The target, GrdX protein from Peptostreptococcaceae (possibly a single domain of it): MDKLIITNNSLVYEKFNKDIETLYLDKSSLYQLLECVRDLVYMGHSLYTHPLSGSIKPNETPYKSVVISKSKGVLDVESVAIIEKSMDSALRFMKNYPTPPWTENILKDFRIVDLSLIENAVSRMGNI

The starting design, a 70-residue minibinder: MSRFEKFKILIKAFKYPVNRGNDEMANFVLKGATSFLEELEKNPKSEEEEEEAKEGRKILEEAIRDYKSR

Predicted structure:
Amino acid sequence: MDKLIITNNSLVYEKFNKDIETLYLDKSSLYQLLECVRDLVYMGHSLYTHPLSGSIKPNETPYKSVVISKSKGVLDVESVAIIEKSMDSALRFMKNYPTPPWTENILKDFRIVDLSLIENAVSRMGNI
Amino acid sequence: MSRFEKFKILIKAFKYPVNRGNDEMANFVLKGATSFLEELEKNPKSEEEEEEAKEGRKILEEAIRDYKSR
Repeated sequence: MDKLIITNNSLVYEKFNKDIETLYLDKSSLYQLLECVRDLVYMGHSLYTHPLSGSIKPNETPYKSVVISKSKGVLDVESVAIIEKSMDSALRFMKNYPTPPWTENILKDFRIVDLSLIENAVSRMGNI
Repeated sequence: MSRFEKFKILIKAFKYPVNRGNDEMANFVLKGATSFLEELEKNPKSEEEEEEAKEGRKILEEAIRDYKSR
């Protein structure tokens, strides 16, 4: 209900768009997605999921999904701290390790993994 | 993470909208940082937090001066 999904992953958009408002950032990089999330946090949205959740390094996967509050409130200092640390970490990995030239089959696997992570996250939230 | 460390994160974060020229976002973040510091100033839990609140006020005032001088 009070959930907004921010994703660059078409599988997540296809799965959730009918049930949870989903902002699909077509052709955006993982870093550009994090920039969008940062702007929303700075406007008063709160993070419901960690922006770099999962075991896959941010330089290896191009796909990311984040759940934030749909409602805006006072500035959430914890969300600010988390998103800023996440962006700093993502930049460090990307600067030091180029994204491999993955095949389309591997990219599809990354999309499926990202979908699985967000499905599990949404399931654990229940009816918030 | 201490309240003073959280305050410093907000001050660092304030620079982002300032550097992009986004005054609406900058003022929203500044309001948040200011309210956070005021709570620390009014309700310190230790002598350490009292000293941190004094340092935080200097940091906030400098950030405001830098912003207004742009």

The site was a mostly helical patch of the target, with R38, D39, Y42 and M43 on one side, V77, E78, V80 and A81 on the other, and the loop residues G44, V74 and L75 alongside. The binder met it with two helices. The first supplied K6, I9, L10, A13, Y16 and P17, and the second supplied M25, F28 and V29.

The structures and binding changes here all come from a prediction model's assessment of each variant, and none was measured. Each mutant carried one swap in the binder and was compared with the baseline, meaning the best design up to that point.

The first mutant, V to A at position 29, was classed as strongly affinity-reducing in the prediction. From the second helix, V29 had packed against the target's Y42 and L75. With alanine, the model could not settle on a bound arrangement, which suggests that a lone methyl group left too much of that greasy space empty. The starting design remained the baseline.

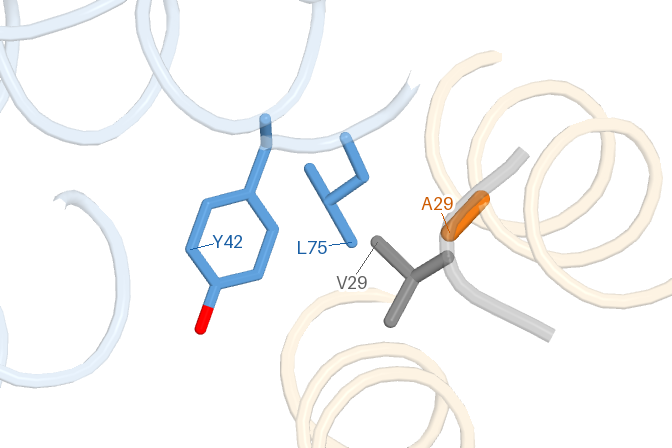
V to A at position 29 beside the target's Y42 and L75, with the old side chain in gray, the new one in orange and target residues in blue. Each close-up shows one of several predicted models, with close polar atoms joined by dashes; only those that persist from model to model count as bonds in the text.

Changing F to Y at position 28 probably impaired binding, going by the model. F28 had rested against the target's Y42, M43, G44, V74 and L75. Tyrosine kept M43 and G44 and made a hydrogen bond to the backbone of G73, but let go of the rest. The new bond apparently did not pay for the lost packing.

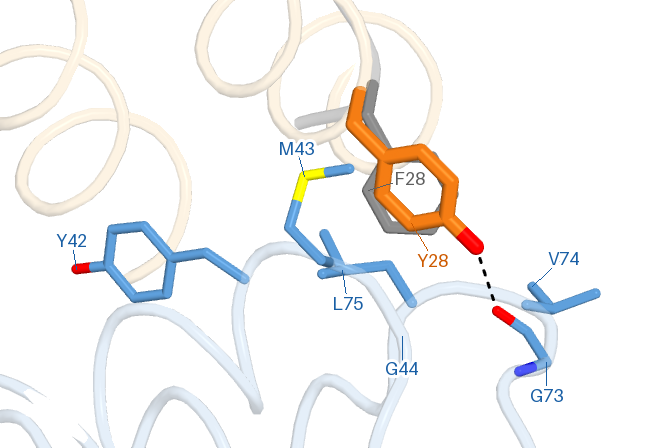
F to Y at position 28, with the target's Y42, M43, G44, G73, V74 and L75.

Our model estimated that M to W at position 25 sharply diminished binding. The slim, flexible methionine had lain against the target's D39, Y42 and M43. The mutant could not be placed on the target with confidence, perhaps because a rigid double ring was too bulky for that spot.

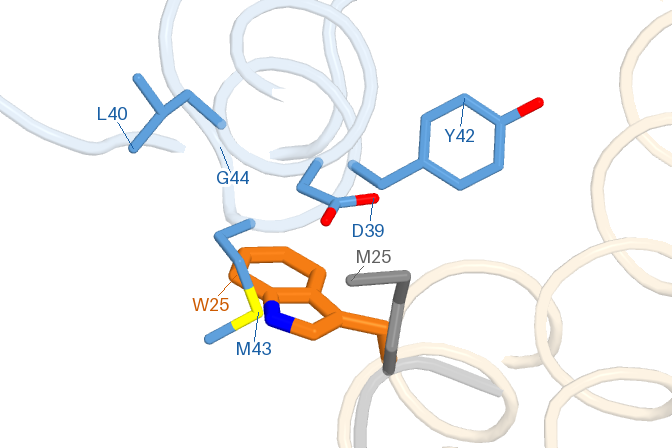
M to W at position 25, laid onto the earlier design's pose near the target's D39, Y42 and M43.

For F to V at position 28, the predicted verdict was strongly affinity-reducing. No reliable complex emerged. Valine is hydrophobic, but it is short and branched, and it likely could not span the surface that phenylalanine had covered between the target's M43 and L75.

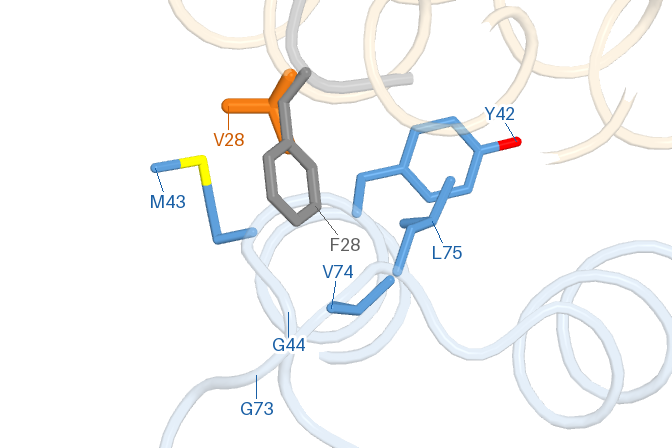
F to V at position 28, shown with target residues including Y42, M43, V74 and L75.

Swapping F to H at position 28 probably improved binding, and by a large computed margin. Histidine gave up the target's Y42, V74 and L75, but stayed against M43 and G44 and hydrogen-bonded to the backbone of both M43 and G73. Elsewhere, the binder's E24 came to rest on M43, and its Y16 switched hydrogen-bond partners from D39 to R38.

Exposed backbone offers polar groups that phenylalanine cannot satisfy. Tyrosine had also reached G73, so histidine's advantage may have come from carrying its polar atoms within a compact ring. This mutant became the baseline.

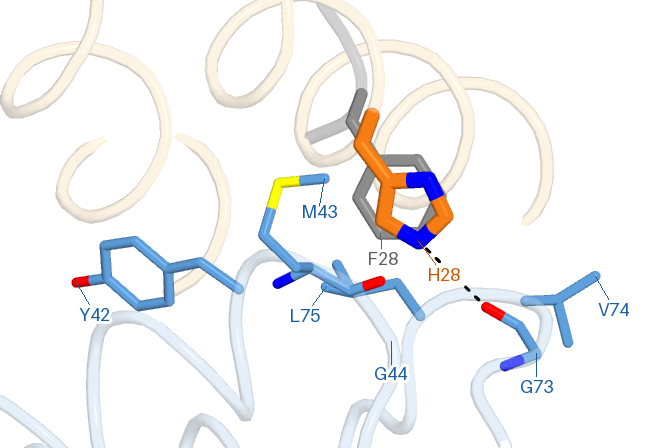
F to H at position 28, with the target's M43, G44, G73 and their neighbours.

The model estimated that L to R at position 10 greatly diminished binding. L10, on the first helix, had packed against the target's V77 and V80. Arginine kept V77 and hydrogen-bonded to the backbone of L75, but lost V80. The binder's K6 also lost V77 and its salt bridge to E78, while I9 moved from A81 to V77. A long, charged side chain on this nonpolar patch seems to have shifted the helix, and a new salt bridge from the binder's R20 to D39 did not rescue it.

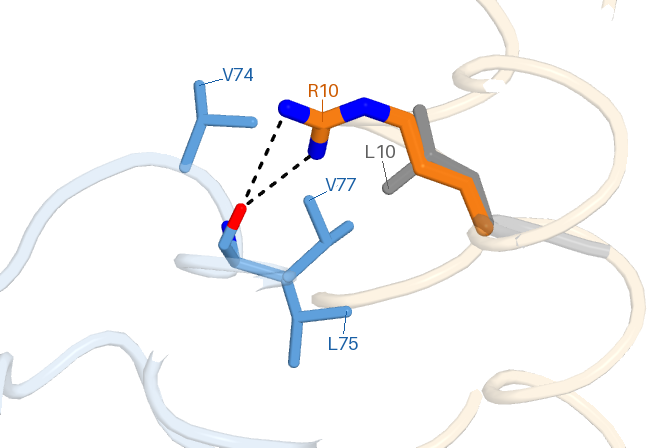
L to R at position 10 near the target's V74, L75 and V77, with the old binder laid onto the new pose.

The mutant with F to Q at position 36 was classed as strongly affinity-reducing by the model. F36, farther along the second helix, had packed against the target's V77, which glutamine only grazed. The binder's Y16 also traded its bond to R38 for one to D39, and H28 lost G44. A flexible polar amide was presumably a poor cover for a valine.

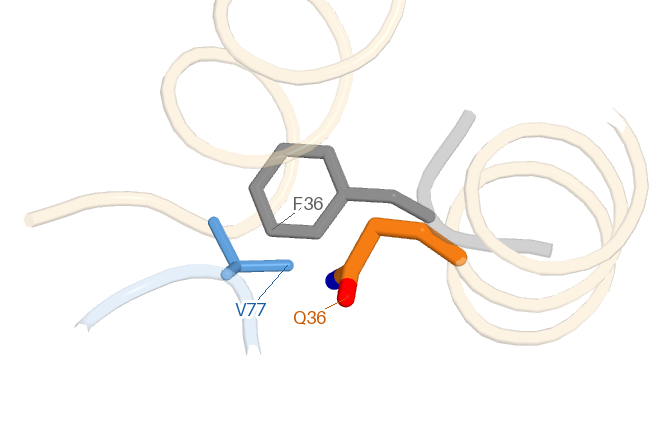
F to Q at position 36, next to the target's V77.

Going from L to V at position 10 probably made no real difference to modelled binding. Valine reached the target's V77 and V80 just as leucine had, while the binder's K6 slipped off V77 and H28 picked up L75. The position seemed to tolerate a smaller side chain that was still nonpolar. With no clear gain, the baseline kept leucine.

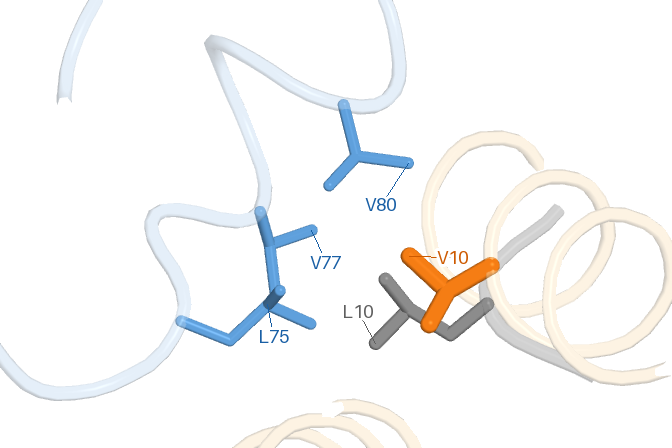
L to V at position 10, with the target's L75, V77 and V80.

Our model estimated that Y to F at position 16 left binding about the same. Removing the hydroxyl cost this first-helix residue its hydrogen bond to the target's R38, but the ring still lay against R38 and Y42. That suggests the ring was doing most of the work. The baseline retained tyrosine.

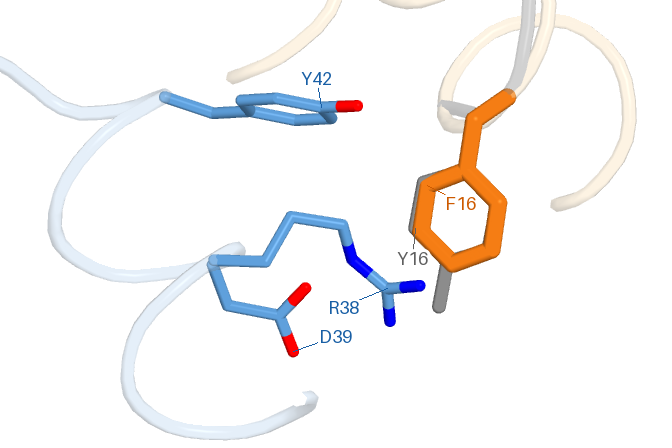
Y to F at position 16, with the target's R38, D39 and Y42.

With S to T at position 2, the prediction came out as affinity-reducing. This residue sat in the loop at the start of the binder's chain, and neither serine nor threonine made lasting contact with the target. The contacts did not explain the drop.

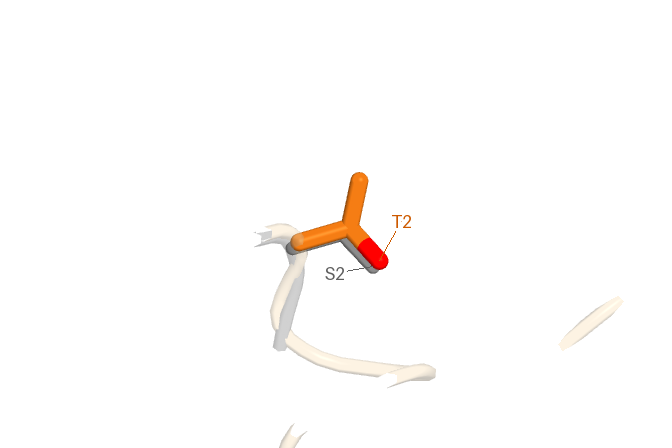
S to T at position 2, with no target residue near enough to be drawn.

Changing F to Y at position 36 probably impaired binding, severely so in the model. Tyrosine still packed against the target's V77, but the surroundings rearranged. The binder's L10 left V80 for L75, and H28 lost both G44 and its hydrogen bond to the M43 backbone. The added hydroxyl may have been hard to accommodate without moving the helices.

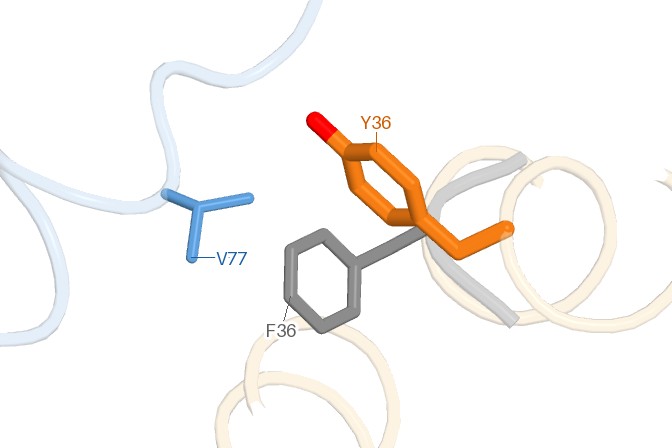
F to Y at position 36, beside the target's V77.

The model estimated that A to M at position 13 drastically diminished binding. A13 had sat on the first helix directly against the target's Y42, and the methionine mutant yielded no trustworthy bound structure. Where a methyl group already touches the target, a long side chain may simply hold the two proteins apart.

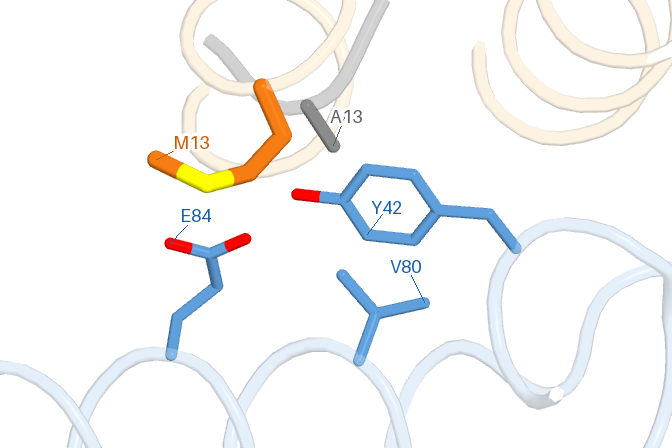
A to M at position 13, laid onto the earlier design's pose near the target's Y42, V80 and E84.

The computed classification for F to L at position 36 was strongly affinity-reducing. Leucine barely reached the target's V77, and the binder's L10 again slid from V80 to L75. With glutamine, tyrosine and leucine all faring badly, neither hydrophobicity nor a ring seemed enough alone. The position appeared to need phenylalanine's particular size and wholly nonpolar ring.

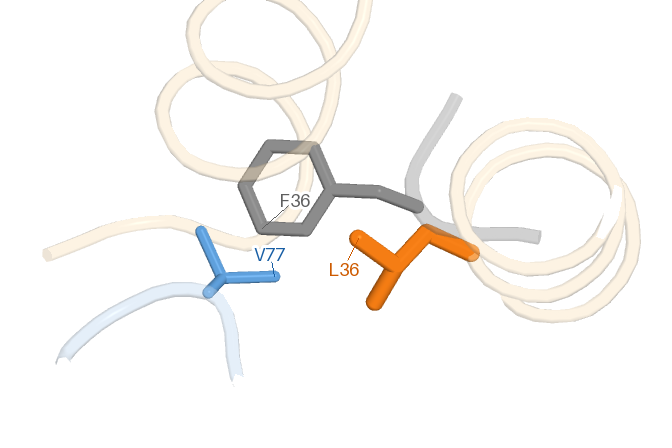
F to L at position 36, with the target's V77.

Swapping P to A at position 17 probably improved binding, according to the model. Proline had packed against the target's Y42, whereas alanine made no consistent contact. The binder's Y16, however, added a hydrogen bond to D39, and its R20 formed a salt bridge with D39, despite coming close to the like-charged R38.

Proline lacks the backbone NH that a helix normally uses, so replacing it may have let this end of the first helix settle better. The D39 contacts were unlikely to be the whole story, since both had also appeared in poorly rated mutants. This design became the baseline, carrying A17 along with H28.

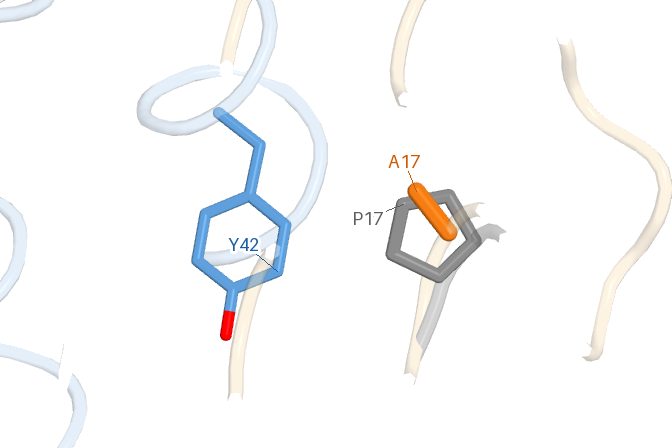
P to A at position 17, beside the target's Y42.

Our model estimated that K to F at position 12 diminished binding. K12, on the first helix, had formed a salt bridge with the target's E84. Phenylalanine leaned on the same glutamate but had no charge to offer it, which likely accounted for the loss.

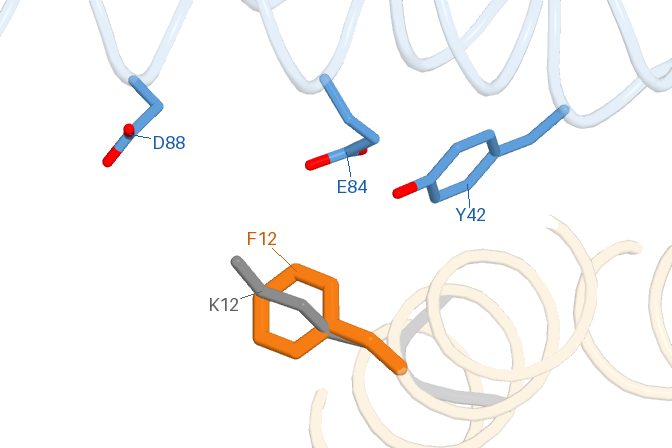
K to F at position 12, with the target's Y42, E84 and D88.

The mutant with H to Y at position 28 was classed as affinity-reducing in the prediction. In this baseline, histidine packed against the target's M43, V74 and L75 and hydrogen-bonded only to the G73 backbone. Tyrosine kept that bond and most of the packing, exchanging V74 for G44. Such similar contacts explained little, though the result fitted the idea that a smaller polar ring sat more comfortably here.

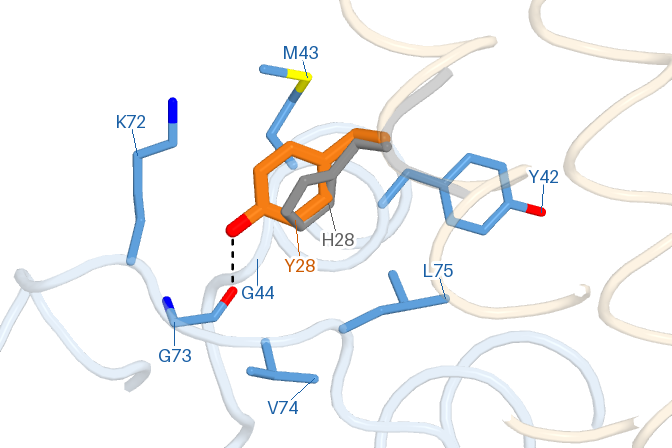
H to Y at position 28, with target residues including M43, G44, G73, V74 and L75.

Going from A to V at position 13 probably impaired binding, with a steep predicted fall. Alanine's snug contact with the target's Y42 gave way to a complex the model could not confidently place. As with methionine, crowding was the likely cause, and even a modest increase in bulk seemed too much.

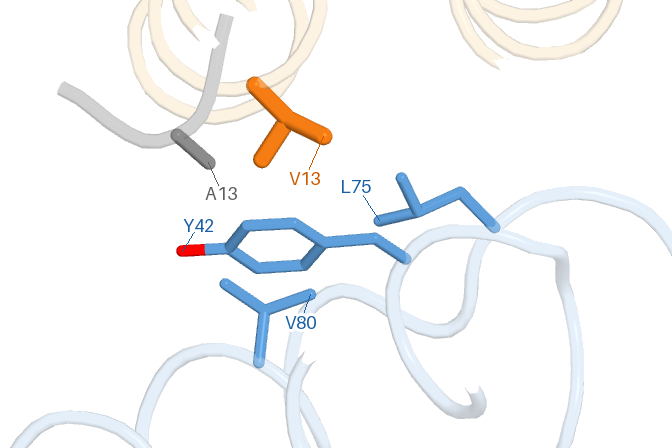
A to V at position 13, with the target's Y42, L75 and V80.

The model estimated that V to A at position 29, now made alongside H28 and A17, greatly diminished binding. Valine had still been packed against the target's Y42 and L75, and without it there was again no dependable pose. The gains elsewhere had evidently not made this packing dispensable.

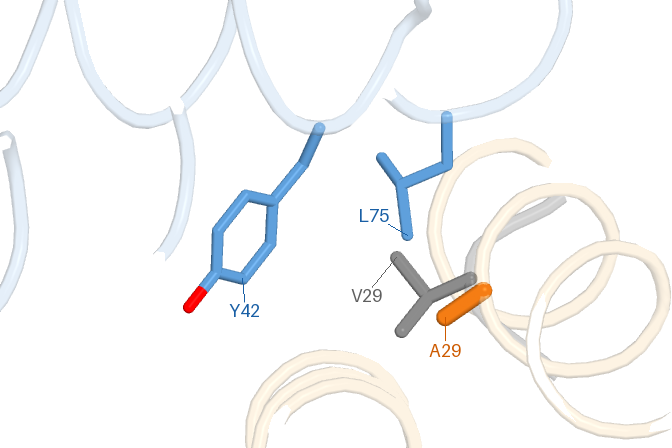
V to A at position 29 in the design carrying H28 and A17, with the target's Y42 and L75.

The best design overall thus carried two swaps, F to H at position 28 and P to A at position 17. It had a confidently modelled interface and was predicted to bind far better than the starting design.

Its sequence: MSRFEKFKILIKAFKYAVNRGNDEMANHVLKGATSFLEELEKNPKSEEEEEEAKEGRKILEEAIRDYKSR

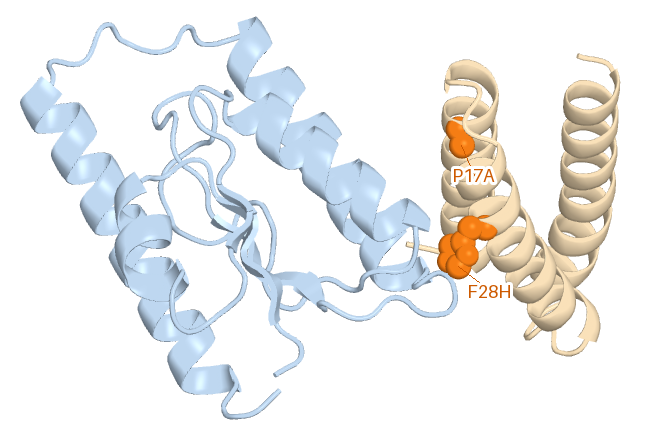
The whole final complex, with the target in pale blue, the binder in pale orange and the side chains that differ from the start as orange spheres.

For this target, the predictions favor a closely fitted nonpolar core around its Y42, M43, L75, V77 and V80. On the binder, that means a tiny alanine at 13, a valine's worth of bulk at 29, a flexible methionine at 25, phenylalanine at 36, and leucine or valine at 10. Around that core, they favor histidine at 28 to meet the target's loop backbone at G73, an aromatic ring at 16 against R38 and Y42, a positive charge at 12 facing E84, and alanine over proline at 17. The binder's K6 and R20 also paired with the target's E78 and D39, though neither was swapped to test its worth.

The predictions argue against enlarging position 13, shrinking 29, or putting tryptophan at 25, arginine at 10, or valine or tyrosine at 28. They also disfavor even close substitutes for F36. A new hydrogen bond or salt bridge was no guarantee of better predicted binding, especially when it came at the cost of packing.